Binder design against a PrcB C-terminal domain-containing protein

The target was a PrcB C-terminal domain-containing protein, with this sequence: MRYLFLIMLIGLISCKAQKDGNTPTGEPIDGLVLLDHDDFTNIDTFQTREIRDTKTLNKFYREINKTRKPGLPVPMVDFTKDMLVLVCLGEQQGKKEVALSRLRQTETELWIAIDVWEEEQEGAVTIQPMYYPFYLYKMPLVDKSLHFQRVEK

The starting minibinder had this sequence: SLRRRLRRVRRMRRELLEQKEEAKELMREYLRAARAAGRRHYPPIPRYSPGGEIDFEASEGEGEPISIEEIVDQFDRKFQRAMEEFLREQLQ

Predicted complex (target, then binder):
């Protein structure tokens, strides 16, 4: 329930805020939803992963949960219908916002842009601490090789 | 002119003190979340306006870690000093 409200709000804001800096690089990916996110992992480098089965999903959560108390719950996913796209930004100074979009596709390939931009802060006092976030997206299963391009906005 | 300037400075002080307390709560939230996730690196340097950055003293390794409230207290003291200097300059 909470993820549906957050995704709906983010989607509406993205569609309404059509500025140069906030315009998605590619086209909307039908059925894409943000399934899970946290600002802190033990993964210090930029990485992307395709997750197409429960074993791989469980392995990721075991990895990031090694240092957590309590650990993050593993979401339930039907991998006969869906797949996951994982984005780890690595070490970031300040909180970032992330959006995925489709650059192009063929019968066998799919190119995805990862747009990354600074979260806006108001007021005279701002805080820019270090974050190590992950973003776990769910989308309808495609039988294609995925390619990712990070775009700083 | 002096009375109007004093009223402006008093207003600025009140606003800066409110922002300081807000920043302190954000720092606590950040540090608690980071430690819950097992990130033991202390801490990134916060920025503020007016007057620029405030540096934290980081604690790493096997040494005794700085408590969250000690970090917040260091920020409070440094912010207070910078704020008073800034406001004093506005009266000149």
């Amino acid at each position: 329930m909470r993820y549906l409200f957050l995704i709906m709000l983010i989607g509406l804001i993205s569609c309404k805020a059509q500025k140069d800096g906030n315009t998605p690089t590619g086209e909307p990916i039908d059925g894409l939803v943000l399934l899970d996110h946290d600002d802190f992992t033990n993964i210090d480098t930029f990485q992307t992963r395709e997750i197409r089965d429960t074993k791989t999903l469980n392995k990721f959560y075991r990895e990031i949960n090694k240092t957590r108390k309590p650990g993050l719950p593993v979401p339930m996913v039907d991998f006969t219908k869906d797949m996951l796209v994982l984005v780890c930004l690595g070490e970031q100074q300040g909180k970032k916002e992330v959006a995925l979009s489709r650059l192009r596709q063929t019968e066998t390939e799919l190119w995805i842009a990862i747009d990354v931009w600074e979260e806006e802060q108001e007021g005279a006092v701002t805080i820019q601490p270090m974050y190590y976030p992950f973003y776990l997206y769910k989308m309808p299963l495609v039988d294609k090789s995925l390619h990712f391009q990070r775009v700083e906005k | 002119s002096l009375r109007r300037r004093l009223r402006r400075v008093r207003r600025m002080r009140r606003e800066l003190l409110e922002q300081k307390e807000e920043a302190k709560e954000l720092m606590r939230e950040y540090l608690r979340a980071a430690r819950a996730a097992g990130r033991r690196h202390y801490p990134p340097i916060p920025r503020y306006s007016p007057g620029g950055e405030i540096d934290f003293e980081a604690s790493e390794g096997e040494g005794e870690p700085i408590s969250i409230e000690e970090i917040v207290d260091q920020f409070d003291r440094k912010f207070q000093r910078a704020m008073e200097e800034f406001l004093r300059e506005q009266l000149q």

All the structures and binding effects described here came from prediction, and none was measured.

Against the starting design, the Y30H+R39K mutant was predicted to lose on affinity. The binder's Tyr30 had rested against target Phe40, Pro129, Met130 and Tyr131, hydrogen-bonding to the Met130 backbone. Its Arg39 had made a salt bridge to target Asp44, bonded to the Thr41 backbone and touched Tyr132. The mutant could not be placed reliably, so neither substitution could be singled out.

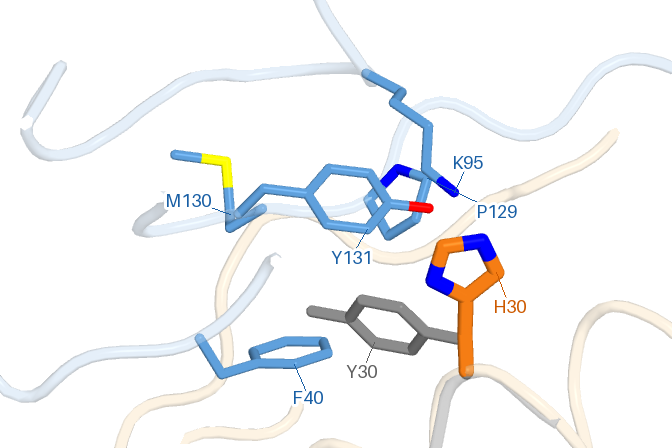
Y30H is overlaid on the earlier pose near target Phe40, Pro129, Met130 and Tyr131, with the old side chain gray, the new one orange and target residues blue. These views use one predicted model apiece and draw its polar contacts as dashes; the text goes by what most predictions agree on, which may be fewer bonds.

For S49K+F79K, predicted affinity went down. Binder Ser49 had shared a backbone hydrogen bond with target Ala124, and Phe79 had leaned on target Val125. Again, no trustworthy pose emerged. A charged lysine may have been a poor replacement for a ring beside a nonpolar valine, but we stayed with the starting design without knowing the cause.

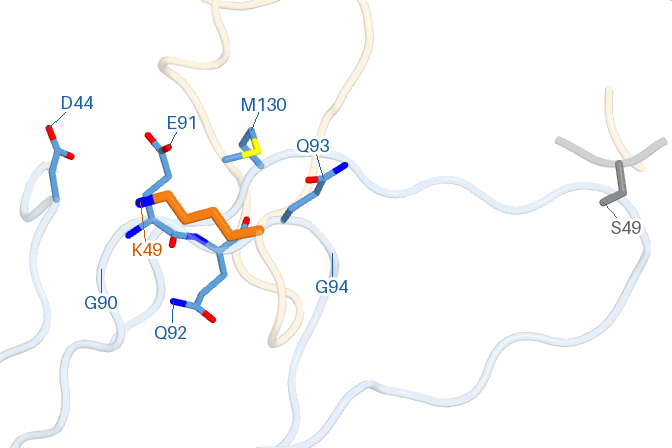
S49K is overlaid on the earlier pose, with target Asp44, Gly90 through Gly94, and Met130.

Looking at I45R+P46I, the predicted binding verdict was strongly favorable. Both old residues, on the binder's first strand, had only grazed the target. Now Arg45 lay against target Gln128 and paired with its backbone, Ile46 met target Ile127, and binder Glu22 reached target Val125. Proline restricts the backbone and lacks an amide hydrogen, whereas isoleucine suits strands, so the pair plausibly let the two strands fit more closely. Both substitutions were carried forward.

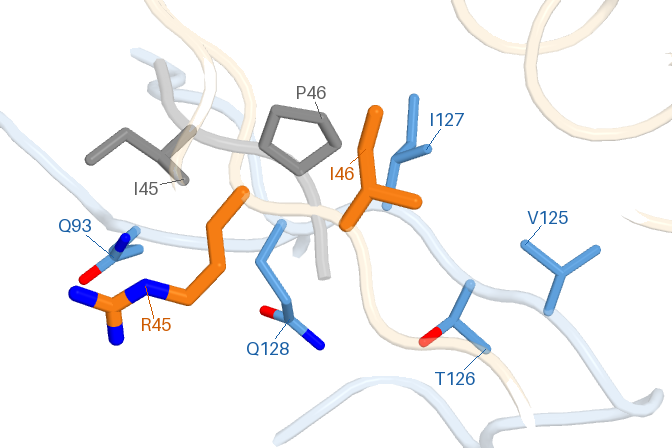
I45R+P46I is shown with target Gln93 and Val125 through Gln128.

The prediction marked Y48F+E60D as affinity-reducing. Binder residue 48 only brushed target Ala124 and Val125, with or without its hydroxyl, and loop residue 60 had no lasting contact in either form. Binder Glu22 left Val125, while Phe79 reached it and Gln19 gained bonds to the target backbone. These contacts did not explain the loss.

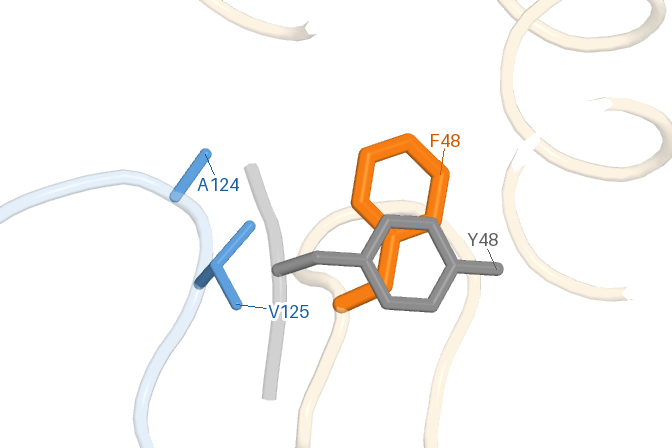
Y48F is shown beside target Ala124 and Val125.

Against the best design so far, K20R+P43R tied on predicted affinity. Binder residue 20 stayed clear of the target. Where Pro43 had skimmed target Pro129 and Met130, Arg43 pressed against Met130, formed a salt bridge with Glu91 and bonded through its backbone to Gln93. But binder Tyr30 shifted toward target Ile127 and lost Met130 and Tyr131. Gains and losses may have cancelled, and the pair was not kept.

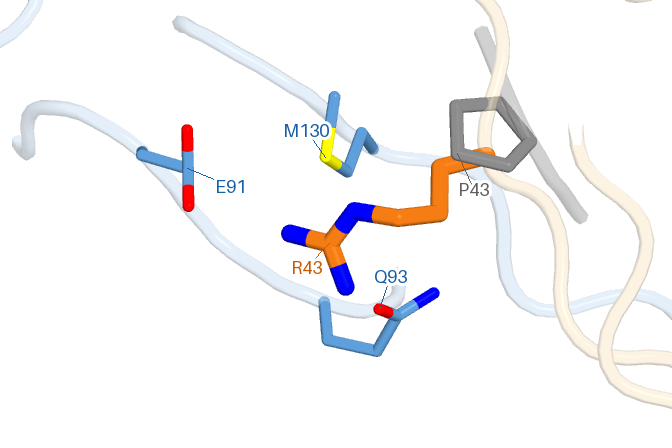
P43R is shown with target Glu91, Gln93 and Met130.

With Y30H+I46L, expected affinity fell. Binder His30 kept the hydrogen bond to target Met130 and still touched Phe40, Pro129 and Tyr131, but no longer nestled against Met130. Leu46 met target Ile127, as isoleucine had. The pose shifted, and binder Glu22 lost target Val125. The smaller, more polar ring may have filled its site less well, though leucine's different branching could also have mattered.

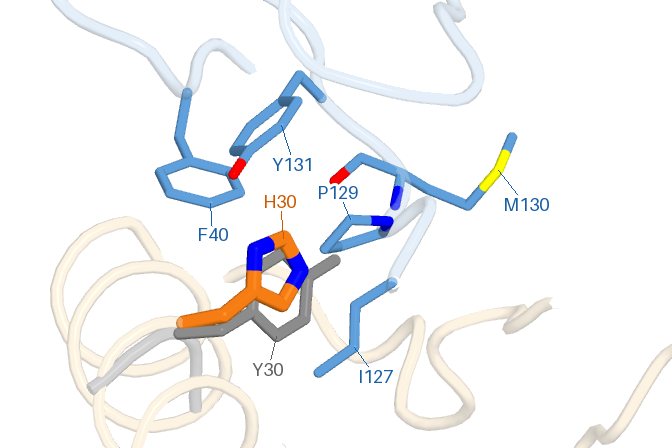
Y30H is shown with target Phe40, Ile127, Pro129, Met130 and Tyr131.

For Y30W+R47Y, the computed binding verdict was strongly unfavorable. The binder adopted a different pose, in which Trp30 retained none of the tyrosine's contacts. Tyr47 touched target Thr126 but lacked the backbone hydrogen bond Arg47 had made there. Tryptophan may have been too bulky for the site, although the strand pairing was disturbed as well.

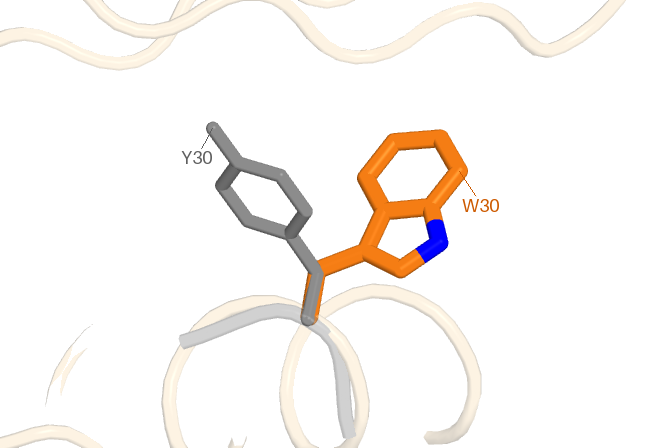
Y30W is shown with the old binder overlaid on the new pose, where no target residue is near enough to draw.

P44M+Y48F was classed as strongly affinity-enhancing in the prediction. Binder Met44 lay against target Pro129, as proline had, and Phe48 settled onto target Val125, which tyrosine had only brushed. Removing another proline may have eased the strand and let its nonpolar side chains seat better. Notice that Y48F had already appeared in a losing mutant, so its effect may have depended on its partner. This pair was carried forward too.

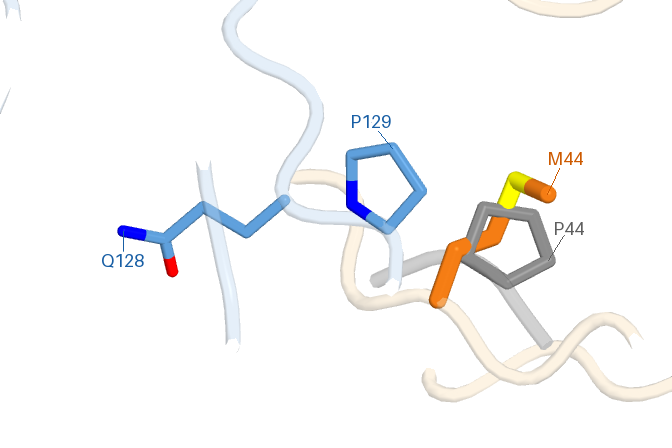
P44M is shown beside target Gln128 and Pro129.

Against that new best design, G38N+R47N was predicted to lose on affinity. Binder Asn47 preserved the backbone bond to target Thr126. Asn38 touched target Thr67 but gave up Gly38's backbone bond to it. Neighboring Ala36 and Ala37 also lost their bonds to target Lys69 and Thr67, although binder Gln19 gained some elsewhere. I would infer that glycine allowed a close approach at the end of the helix.

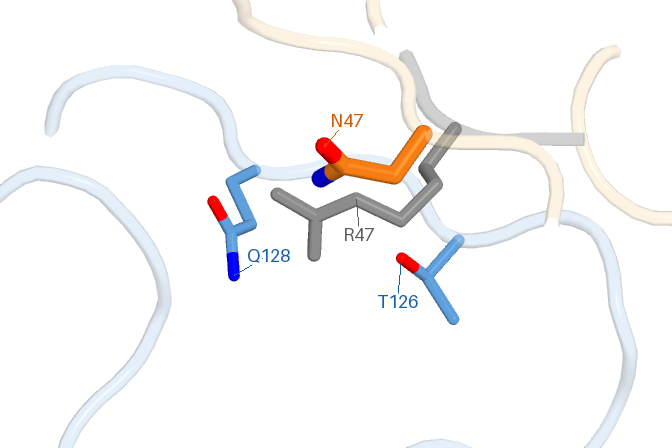
R47N is shown with target Thr126 and Gln128.

For Y30E+A37S, predicted affinity dropped sharply. Binder Tyr30 and Ala37 had both rested on target Phe40, with the Ala37 backbone also bonding to Thr67. The mutant had no dependable pose. Putting a charge and a hydroxyl against that largely nonpolar patch was a plausible cause.

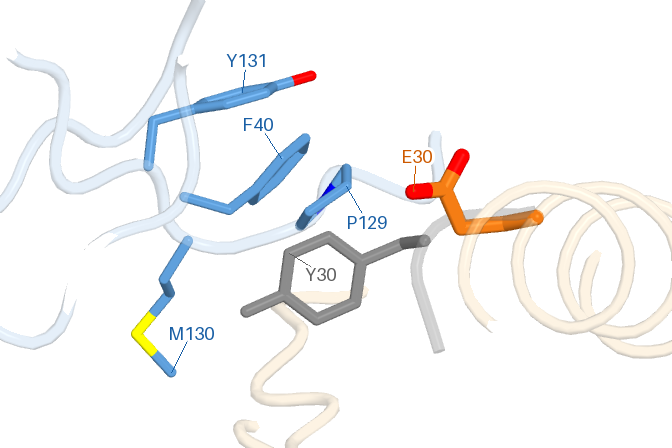
Y30E is shown with target Phe40, Pro129, Met130 and Tyr131.

Looking at Y30H+A37L, the modelled binding verdict was strongly unfavorable. This time binder His30 kept all of the tyrosine's partners. Leu37 still touched target Phe40 but lost the bond to Thr67, while binder Ala34 left Phe40 and Ala36 lost its bond to target Lys69. Despite new contacts elsewhere, the larger leucine seemed to have pushed the helix end away, though histidine may have contributed.

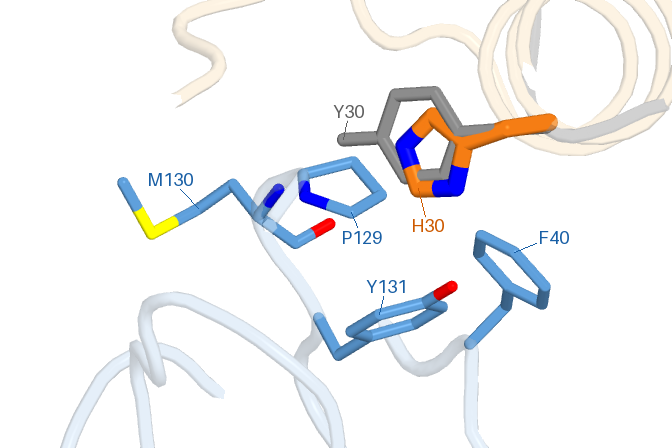
Y30H is shown with target Phe40, Pro129, Met130 and Tyr131, the old binder overlaid on the new pose.

The prediction labelled M27I+A36Q affinity-neutral. Binder residue 27 made only glancing contact with target Ile127, before and after. Gln36 kept the backbone bond to target Lys69 and added contact with Pro70. Position 36 apparently had room for a longer side chain, but the pair offered no clear benefit and was left behind.

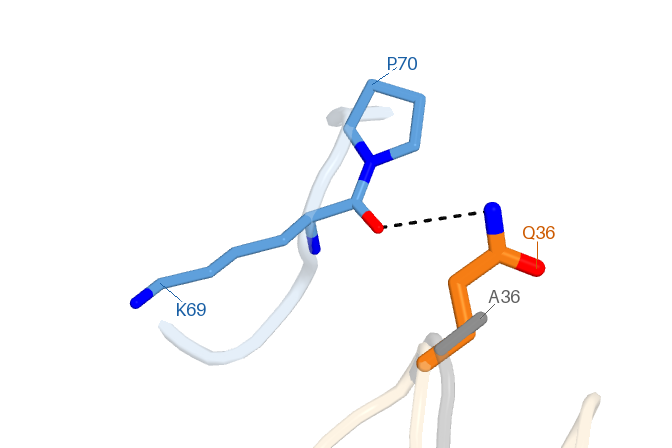
A36Q is shown beside target Lys69 and Pro70.

Against the best design so far, A34N+R39K lost heavily on predicted affinity. Binder Asn34 still touched target Phe40, now with a polar amide in place of a methyl. Lys39 retained target Thr41 and Tyr132 but lost the salt bridge to Asp44. Binder Tyr30 also left target Tyr131, and Gly38 lost its bond to Thr67. Either substitution could have unsettled this region.

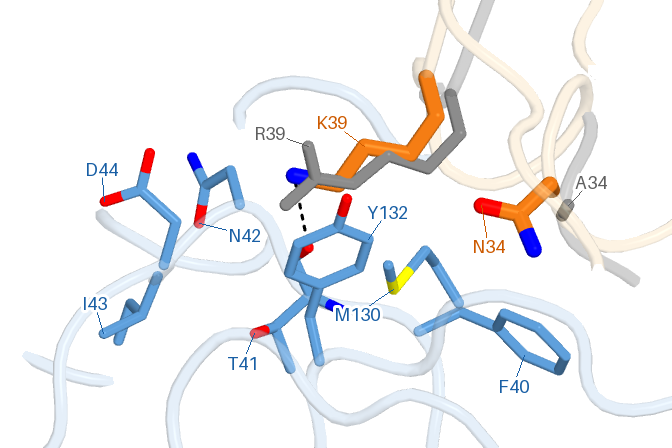
A34N+R39K is shown with target Phe40 through Asp44, Met130 and Tyr132.

With V9L+R39M, expected affinity stayed about level, and the pair was not adopted. Binder residue 9 had no stable target contact either way. Met39 gave up both the Asp44 salt bridge and the Thr41 hydrogen bond, lying instead against target Phe40 and Tyr132. So the salt bridge looked dispensable, at least when nonpolar contact replaced it. That cast some suspicion on Asn34 in the previous mutant, without clearing lysine.

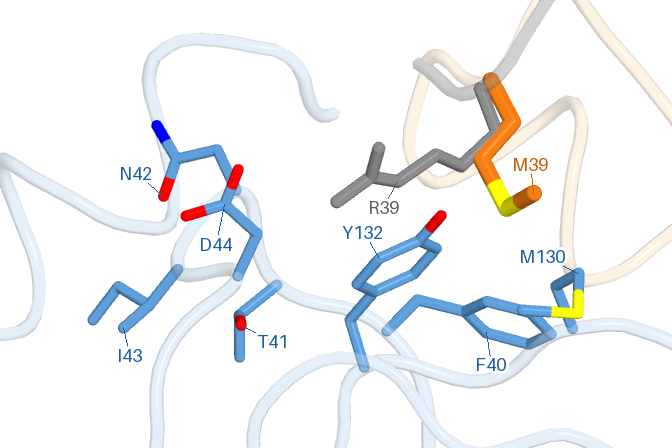
R39M is shown with target Phe40 through Asp44, Met130 and Tyr132.

For A37V+I46F, the predicted binding verdict was strongly unfavorable. Binder Phe46 still met target Ile127. Val37 kept alanine's contacts and added target Arg68, yet its neighbors Ala36 and Gly38 lost their backbone bonds to target Lys69 and Thr67. Branched valine may have crowded the helix end, though the bulkier ring at 46 could have shared the blame.

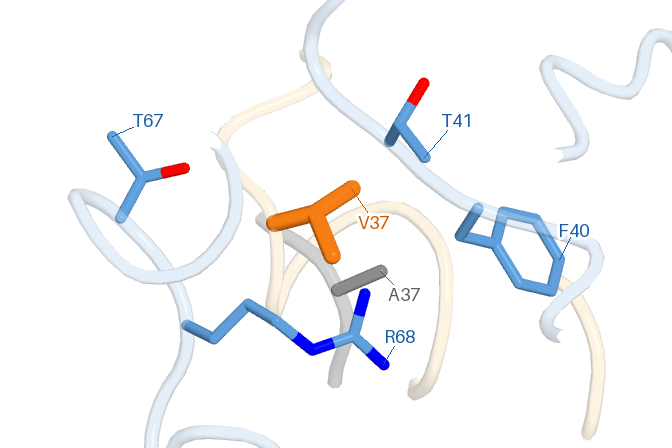
A37V is shown with target Phe40, Thr41, Thr67 and Arg68.

A23G+A37N was computed to be affinity-reducing. Binder Asn37 kept target Phe40 and the bond to Thr67, and also reached Arg68. Gly23 lost alanine's faint contact with target Val125, where binder Phe79 took over from Glu22. The contacts gave no clear explanation, but glycine tends to weaken helices, and an amide may have suited Phe40 poorly.

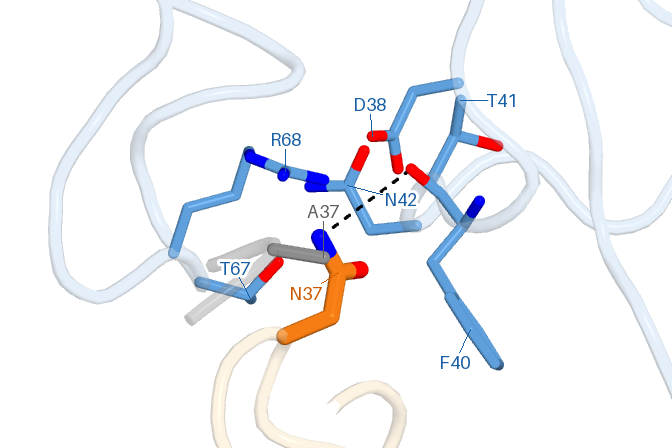
A37N is shown with target Asp38, Phe40, Thr41, Asn42, Thr67 and Arg68.

The best design overall therefore carried P44M+I45R+P46I+Y48F. It had a confidently modelled interface and was predicted to bind far better than the start.

Its sequence was: SLRRRLRRVRRMRRELLEQKEEAKELMREYLRAARAAGRRHYPMRIRFSPGGEIDFEASEGEGEPISIEEIVDQFDRKFQRAMEEFLREQLQ

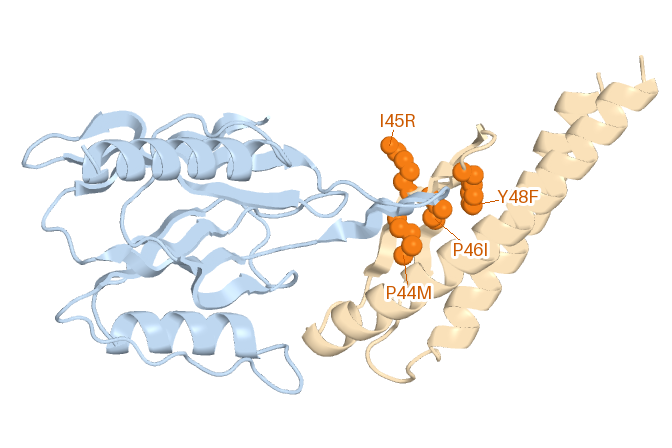
The final complex is shown with the target pale blue, the binder pale orange and the substituted side chains as orange spheres.

So what did this target want? The predictions favored a binder strand whose backbone, at positions 43, 45, 47 and 49, paired with target Met130, Gln128, Thr126 and Ala124. Between these, they favored nonpolar side chains in place of proline or tyrosine: Met44 against target Pro129, Ile46 against Ile127 and Phe48 against Val125. Binder Gln19, Glu22 and Leu26 covered the same target strand from the helix.

Around target Phe40, the predictions favored Tyr30, small alanines at 34 and 37, and Gly38, leaving the backbone close enough to bond with target Thr67 and Lys69. Binder position 39 accepted arginine or methionine, and position 36 accepted glutamine. What they argued against was replacing Tyr30, putting lysine at 39, or adding bulk or polarity at 34, 37 and 38. Since every substitution came with a partner, those preferences remained inferences from pairs.